Interviewer: How does the starting design, a 64-residue minibinder, sit on its target, a VapC family toxin from a type II toxin-antitoxin system of Plasticicumulans sp.?

Target: MIVVDAGALAAVLFLEAGYEPTLARIGEAPLCAPTLLPYELTNIRIVKERRQPSLAAALALQFDAFLRLDIDYVTPFQPEVAALARRYAVTAYDAAYLWLALTRSLPLVTIDSRLHTAWQQATAPHPS

Starting design: MSEKEKKIRKIYEKAAEEILERMAKKDPRLLRFLFKGDYEEAYEDLMEIVDRLVEEALKEEEEE

The two are predicted to dock like this:
């Protein structure tokens, strides 16, 4: 099982340039995510549609395919999310993913460099 | 079937076929990731989505 963030999943779902490393990291692993993920994917779809209205039909189909994915959704514990956001200087949205990966001891798949750095720091053998 | 429904359906069907071809051409693992199986199963899933999206589009026009 792996934790996947919205940017990484969107790259694969919408076939964005550079999706290949993300797909390789996901492999055939079961997916886990905070309950925030669908809202982020909805926003990404709407932003893409605004930029290129001719893609509306394709985006609707790709989004519906996302809704059919069997993702294990977890409600984040907000006090700990807040503590992580503060400690690692990331947004609460990023900290929700960090919280889930740490709480369940799962790999985190992200294309966001700040979130990736925070995860590496939090899982490093010495400074914990 | 109405001319309006045929036009809307054609838009979604074309988009579905292009998505399927791009995924299969780029990396067949995309089909297993997003759908249950191979090309045929992905096609069936996409056509179910097309049916629902066409139905929704027709309802929105009636509500005007």
């Amino acid at each position: 099982m792996i934790v996947v963030d919205a940017g990484a999943l969107a790259a694969v779902l919408f076939l964005e340039a550079g999706y290949e490393p993300t797909l390789a990291r996901i492999g055939e692993a079961p997916l886990c995510a905070p309950t925030l993920l669908p809202y982020e994917l909805t926003n990404i779809r709407i932003v893409k549609e605004r930029r290129q209205p001719s893609l509306a039909a394709a985006l609707a189909l790709q989004f519906d395919a996302f809704l059919r994915l069997d993702i294990d959704y977890v409600t984040p514990f907000q006090p700990e999310v807040a503590a992580l956001a503060r400690r690692y200087a990331v947004t609460a949205y990023d900290a929700a993913y960090l919280w889930l990966a740490l709480t369940r001891s799962l790999p985190l798949v992200t294309i966001d460099s700040r979130l990736h750095t925070a995860w590496q720091q939090a899982t490093a053998p010495h400074p914990s | 079937m109405s001319e309006k429904e045929k036009k809307i359906r054609k838009i979604y069907e074309k988009a579905a076929e292009e998505i399927l071809e791009r995924m299969a051409k780029k990396d067949p693992r995309l089909l297993r990731f997003l759908f249950k199986g191979d090309y045929e199963e992905a096609y069936e899933d996409l056509m179910e989505i097309v049916d629902r999206l066409v139905e929704e589009a027709l309802k929105e026009e009636e509500e005007e």

Designer: Its three helices cover a largely hydrophobic, helical surface. Helix 1 runs from the target's A57 to its L15 and Y19. Helix 2 sets F33 among the target's L9, V12, L23, I26, L31 and L69. Helix 3 lays I49 and L53 against the target's L61 and forms salt bridges with the target's D64 and R68. All structures and outcomes here are computed predictions, with no assay behind them.

Interviewer: What does the first step, I19K+R29Q, do to the binder?

Designer: I19, in helix 1, rests against the target's A58, L61 and Q62, while R29, in helix 2, grazes the target's L23 and A24. The pair ranks far lower, and the binder cannot be placed reliably. Burying a charge at position 19 is a plausible cause, but the mutations are not separated.

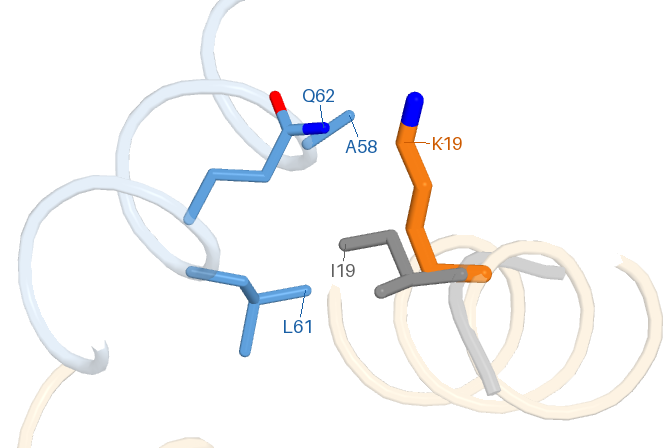
I19K, with the old side chain gray, the new one orange, and the target's A58, L61 and Q62 blue. Each close-up shows one of several predicted models, with close polar atoms joined by dashes; the description keeps to bonds found in a majority of the models.

Interviewer: And L34F+R52Q?

Designer: L34, in helix 2, touches the target's L13 and L69, and R52, in helix 3, pairs with the target's D64. Predicted affinity hardly moves. F34 adds the target's V12, while the salt bridge and two helix 1 contacts go, so gains and losses may cancel.

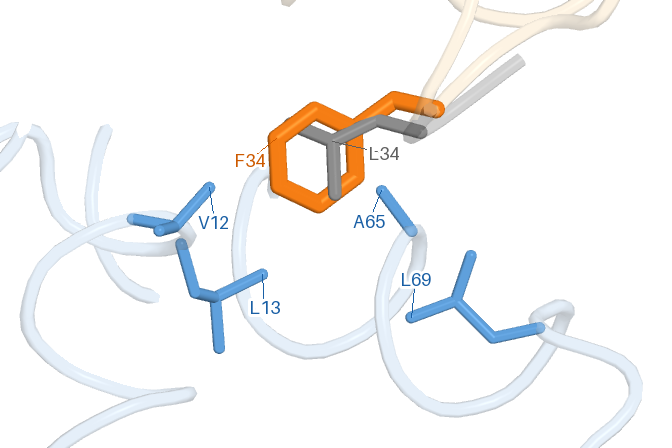
L34F among the target's V12, L13, A65 and L69.

Interviewer: What about K26R?

Designer: K26, late in helix 1, lies against the target's Y19. The design ranks about the same. Arginine only brushes the target's L15 and Y19, apparently offering nothing over another long, positive side chain.

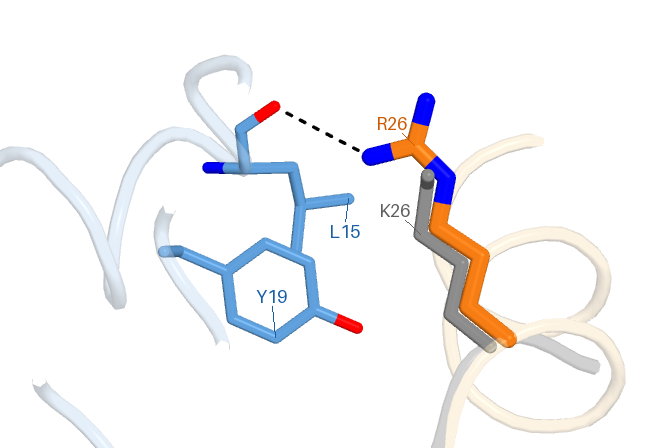
K26R beside the target's L15 and Y19.

Interviewer: How does A24Y fare?

Designer: A24, in helix 1, has no lasting contact with the target. The mutant ranks higher and becomes the incumbent, the design later steps build on. Tyrosine makes no steady contact either, and the binder's R32 and L34 each lose one, so the contacts don't explain the gain.

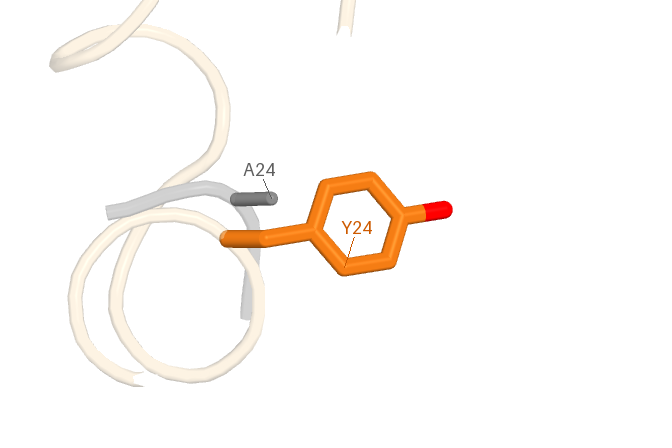
A24Y, with no target residue close enough to draw.

Interviewer: What happens with I19L?

Designer: I19 still meets the target's A58, L61 and Q62. Predicted affinity is higher, and I19L joins A24Y in the incumbent. Leucine keeps only Q62, but the binder's A16 now reaches the target's L61, and its R32 regains a salt bridge to the target's E28. Leucine's different branching may let the helix settle more comfortably.

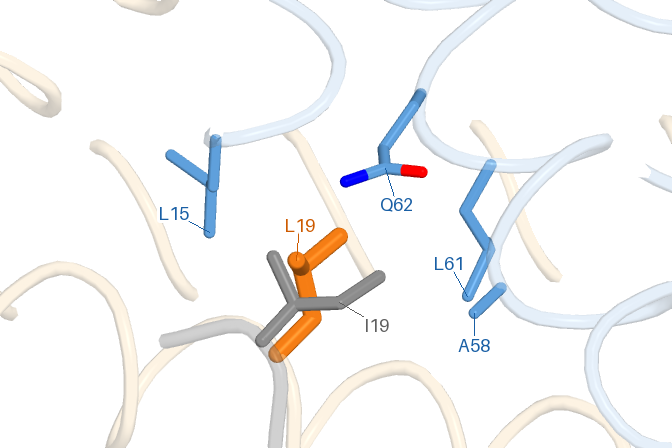
I19L with the target's L15, A58, L61 and Q62.

Interviewer: And F33L+L53A?

Designer: F33 fills the hydrophobic pocket under helix 2, and L53 covers the target's A60 and L61. This ranks far below the incumbent. L33 retains only the target's I26, and A53 just skims the surface. Both side chains shrink, probably leaving space unfilled, though neither can be blamed alone.

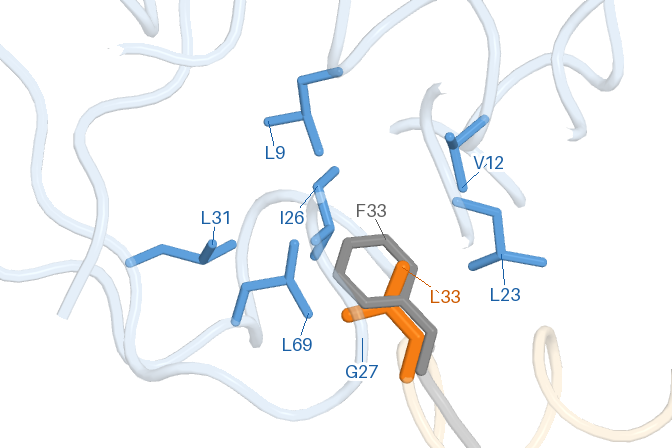
F33L among the target's L9, V12, L23, I26, L31 and L69.

Interviewer: What does K25N do?

Designer: K25, in helix 1, has no regular partner on the target. The ranking is essentially unchanged. Asparagine finds none either, consistent with a position outside the interface.

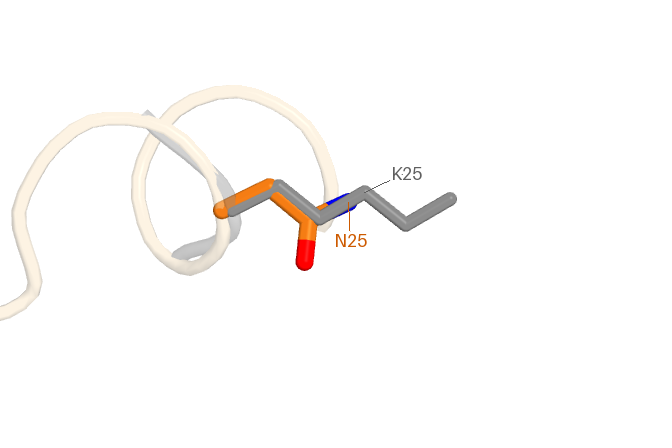
K25N, with no target residue within drawing range.

Interviewer: How about D27W?

Designer: D27, in the loop after helix 1, touches the target's Y19. Predicted affinity is much lower. Tryptophan reaches the target's L15 and Y19, but the binder's R22, M23 and K26 lose their hold on that same patch. The bulky ring seems to displace its neighbours.

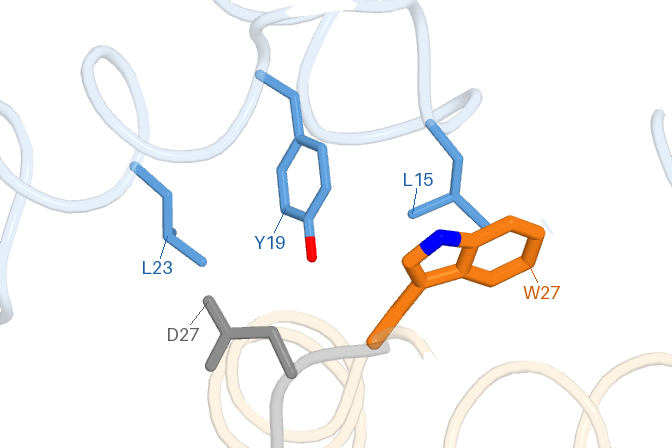
D27W near the target's L15, Y19 and L23.

Interviewer: And K36G?

Designer: K36, in the loop after helix 2, makes glancing contact with the target's D70. The mutant ranks about level with the incumbent. Glycine gives up that contact, which suggests it contributes little.

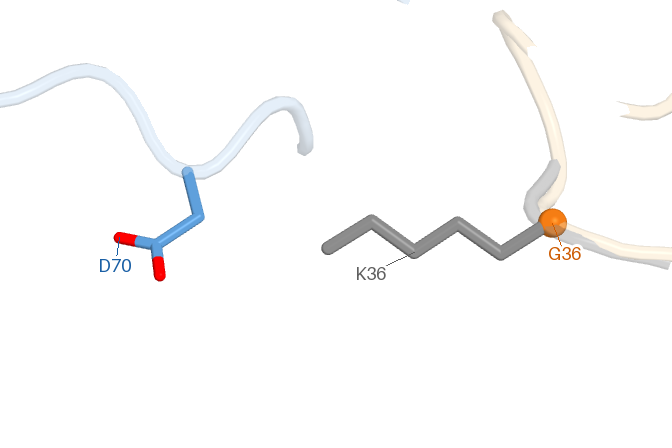
K36G and the target's D70.

Interviewer: What comes of F33W?

Designer: F33 sits in its pocket, touching the target's L9, V12, L23, I26, L31 and L69. Predicted affinity stays about the same. Tryptophan trades I26 and L31 for the target's L13, and the binder's L34 gains contacts. The pocket appears to accept a larger aromatic ring without rewarding it, so F33 stays.

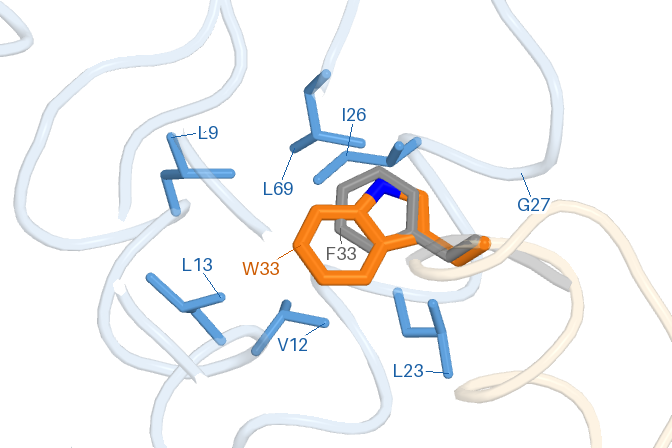
F33W among the target's L9, V12, L13, L23, I26 and L69.

Interviewer: And L53W?

Designer: L53, in helix 3, leans on the target's A60 and L61. This one ranks far lower, even though tryptophan hydrogen-bonds to the target's D64 and the backbone of its A60. Both this position and the binder's A16 lose the target's L61, so the new bonds may not repay a poorer hydrophobic fit.

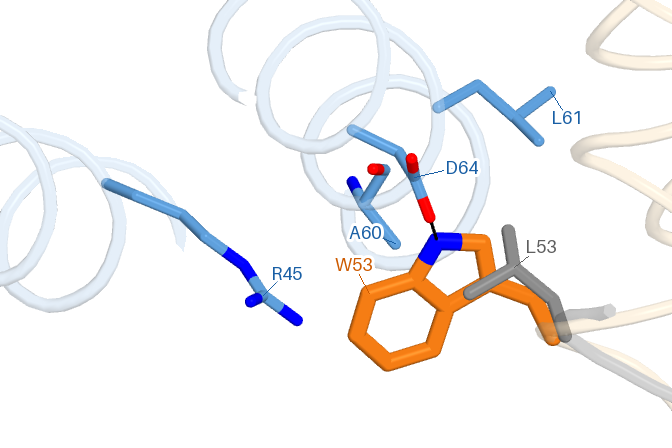
L53W with the target's R45, A60, L61 and D64.

Interviewer: What about A15L?

Designer: A15, in helix 1, faces the target's A57. Predicted affinity is lower. Leucine touches that same residue and nothing more, while the binder's Y12 picks up the target's L61. Perhaps the helices approach too closely here for extra bulk.

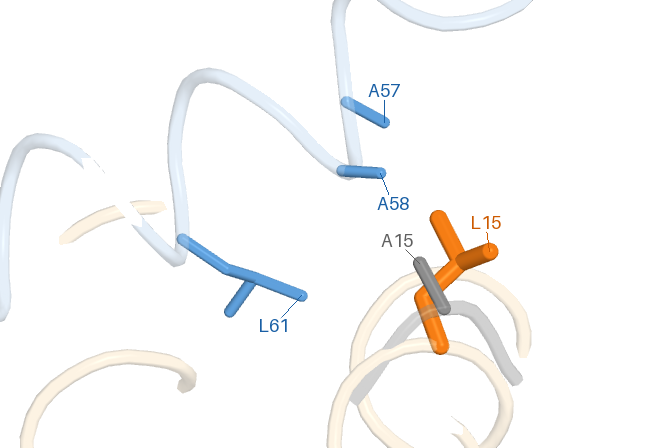
A15L beside the target's A57, A58 and L61.

Interviewer: How does R32N compare?

Designer: R32, in helix 2, forms the salt bridge with the target's E28. There is no real change in rank. Asparagine hydrogen-bonds to the same glutamate, so the charge seems dispensable.

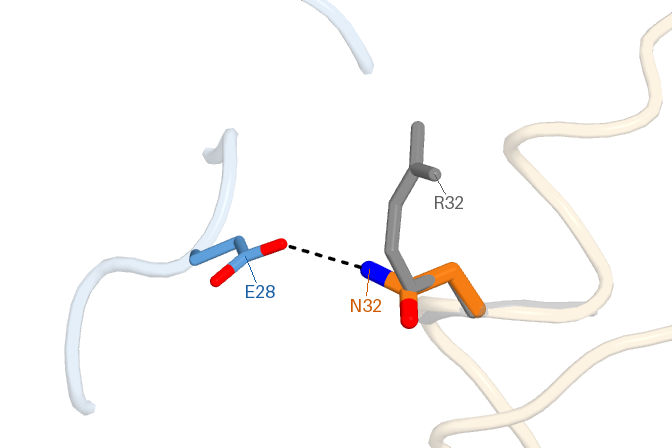
R32N and the target's E28.

Interviewer: And I11L?

Designer: I11, in helix 1, scarcely reaches the target's A57. Predicted affinity holds about steady. Leucine has no persistent contact, and probably little is at stake on this edge.

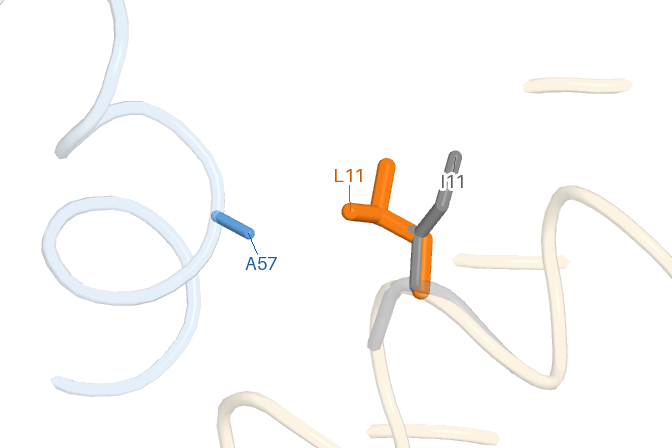
I11L near the target's A57.

Interviewer: What happens with K36Y?

Designer: The incumbent still has K36 in its loop, grazing the target's D70. The mutant ranks much lower. Tyrosine finds no stable partner, and the binder's M23, E48 and I49 lose the target's L15, R68 and A65, respectively. Since glycine is tolerated here, the added ring is a likelier cause than the missing charge.

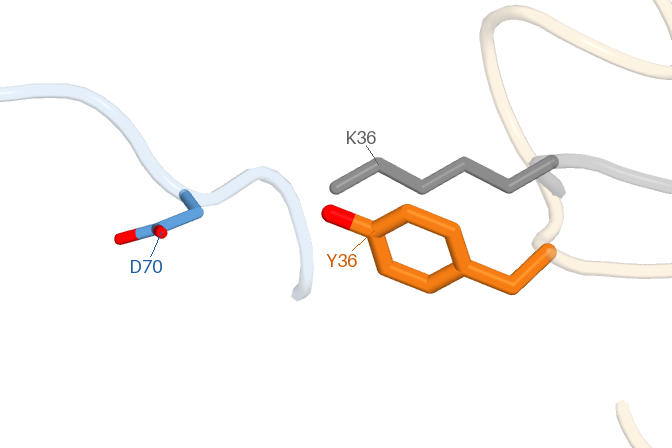
K36Y and the target's D70.

Interviewer: And K26L+L30I?

Designer: K26 touches the target's Y19, and L30, in helix 2, contacts the target's L15, Y19 and L23. The pair ranks higher and enters the incumbent. Both new side chains lie against L15 and Y19. The binder's D27 gains a hydrogen bond to that tyrosine, and its L34 recovers the target's L13 and L69. A more hydrophobic cover plausibly suits this patch, but neither mutation can take the credit alone.

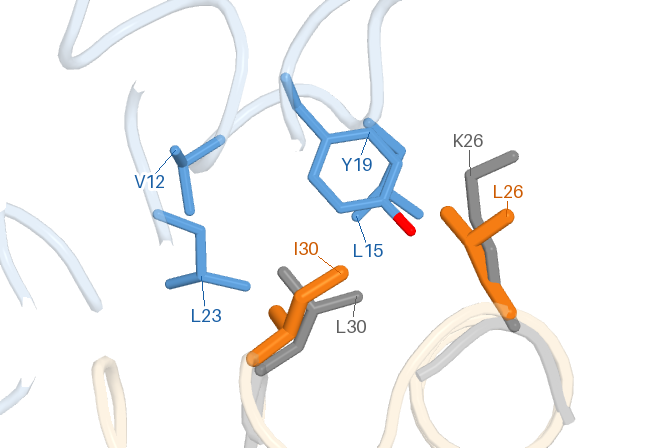
K26L+L30I with the target's V12, L15, Y19 and L23.

Interviewer: What about K6R+I49L?

Designer: K6, early in helix 1, has no steady target partner, while I49, in helix 3, meets the target's L61, D64, A65 and R68. Predicted affinity is about unchanged, and the incumbent stays. R6 remains unengaged. L49 keeps all those partners except L61, which the binder's A16 also loses. A similarly sized aliphatic residue seems adequate here.

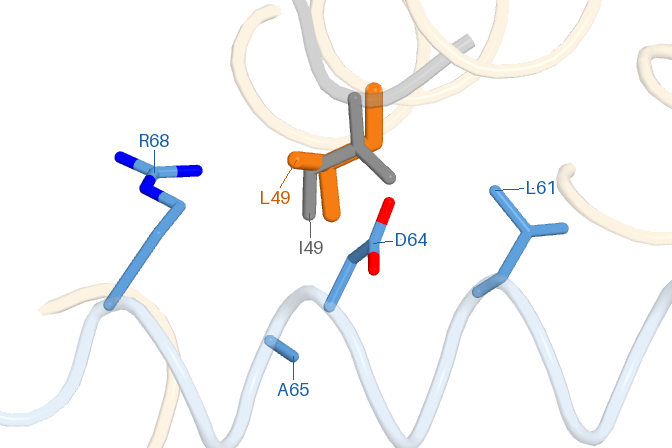
I49L among the target's L61, D64, A65 and R68.

Interviewer: Which design is best overall?

Designer: The one carrying I19L+A24Y+K26L+L30I. It ranks far higher than the start, and its interface is predicted with confidence.

Final design: MSEKEKKIRKIYEKAAEELLERMYKLDPRILRFLFKGDYEEAYEDLMEIVDRLVEEALKEEEEE

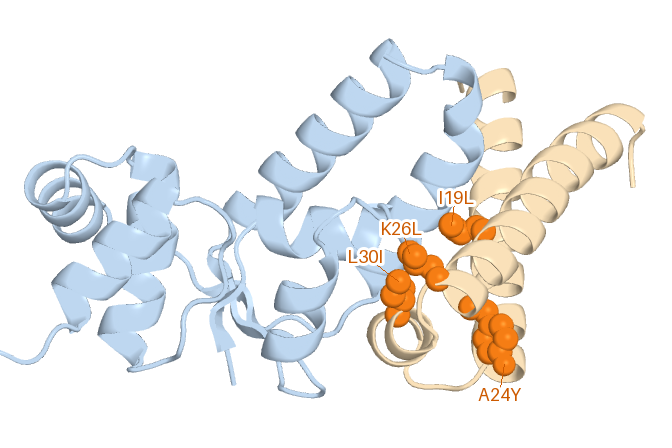
The whole final complex, with the target pale blue, the binder pale orange, and the side chains that differ from the start as orange spheres.

Interviewer: So what does this target want from a binder?

Designer: The predictions favor hydrophobic side chains sized to three patches. The pocket around the target's L9, V12 and L69 takes an aromatic residue at binder position 33, either phenylalanine or tryptophan, with L34 alongside. The target's L15 and Y19 suit aliphatic residues at binder positions 26 and 30, supported by R22, M23 and a hydrogen bond from D27. The target helix around L61 suits leucine at binder positions 19 and 53, isoleucine or leucine at 49, and a small residue at 15.

Beside that helix, the binder's D45 and E48 pair with the target's R68, and its R52 with the target's D64, though no step isolates their value. Tyrosine at binder position 24 is favored without any steady target contact.

The predictions argue against large rings at binder positions 27, 36 and 53, against shrinking 33 and 53 together, and, less certainly, against a charge at 19. A new contact is worth judging by what happens around it, because several bulky mutations that rank lower also cost other residues their contacts.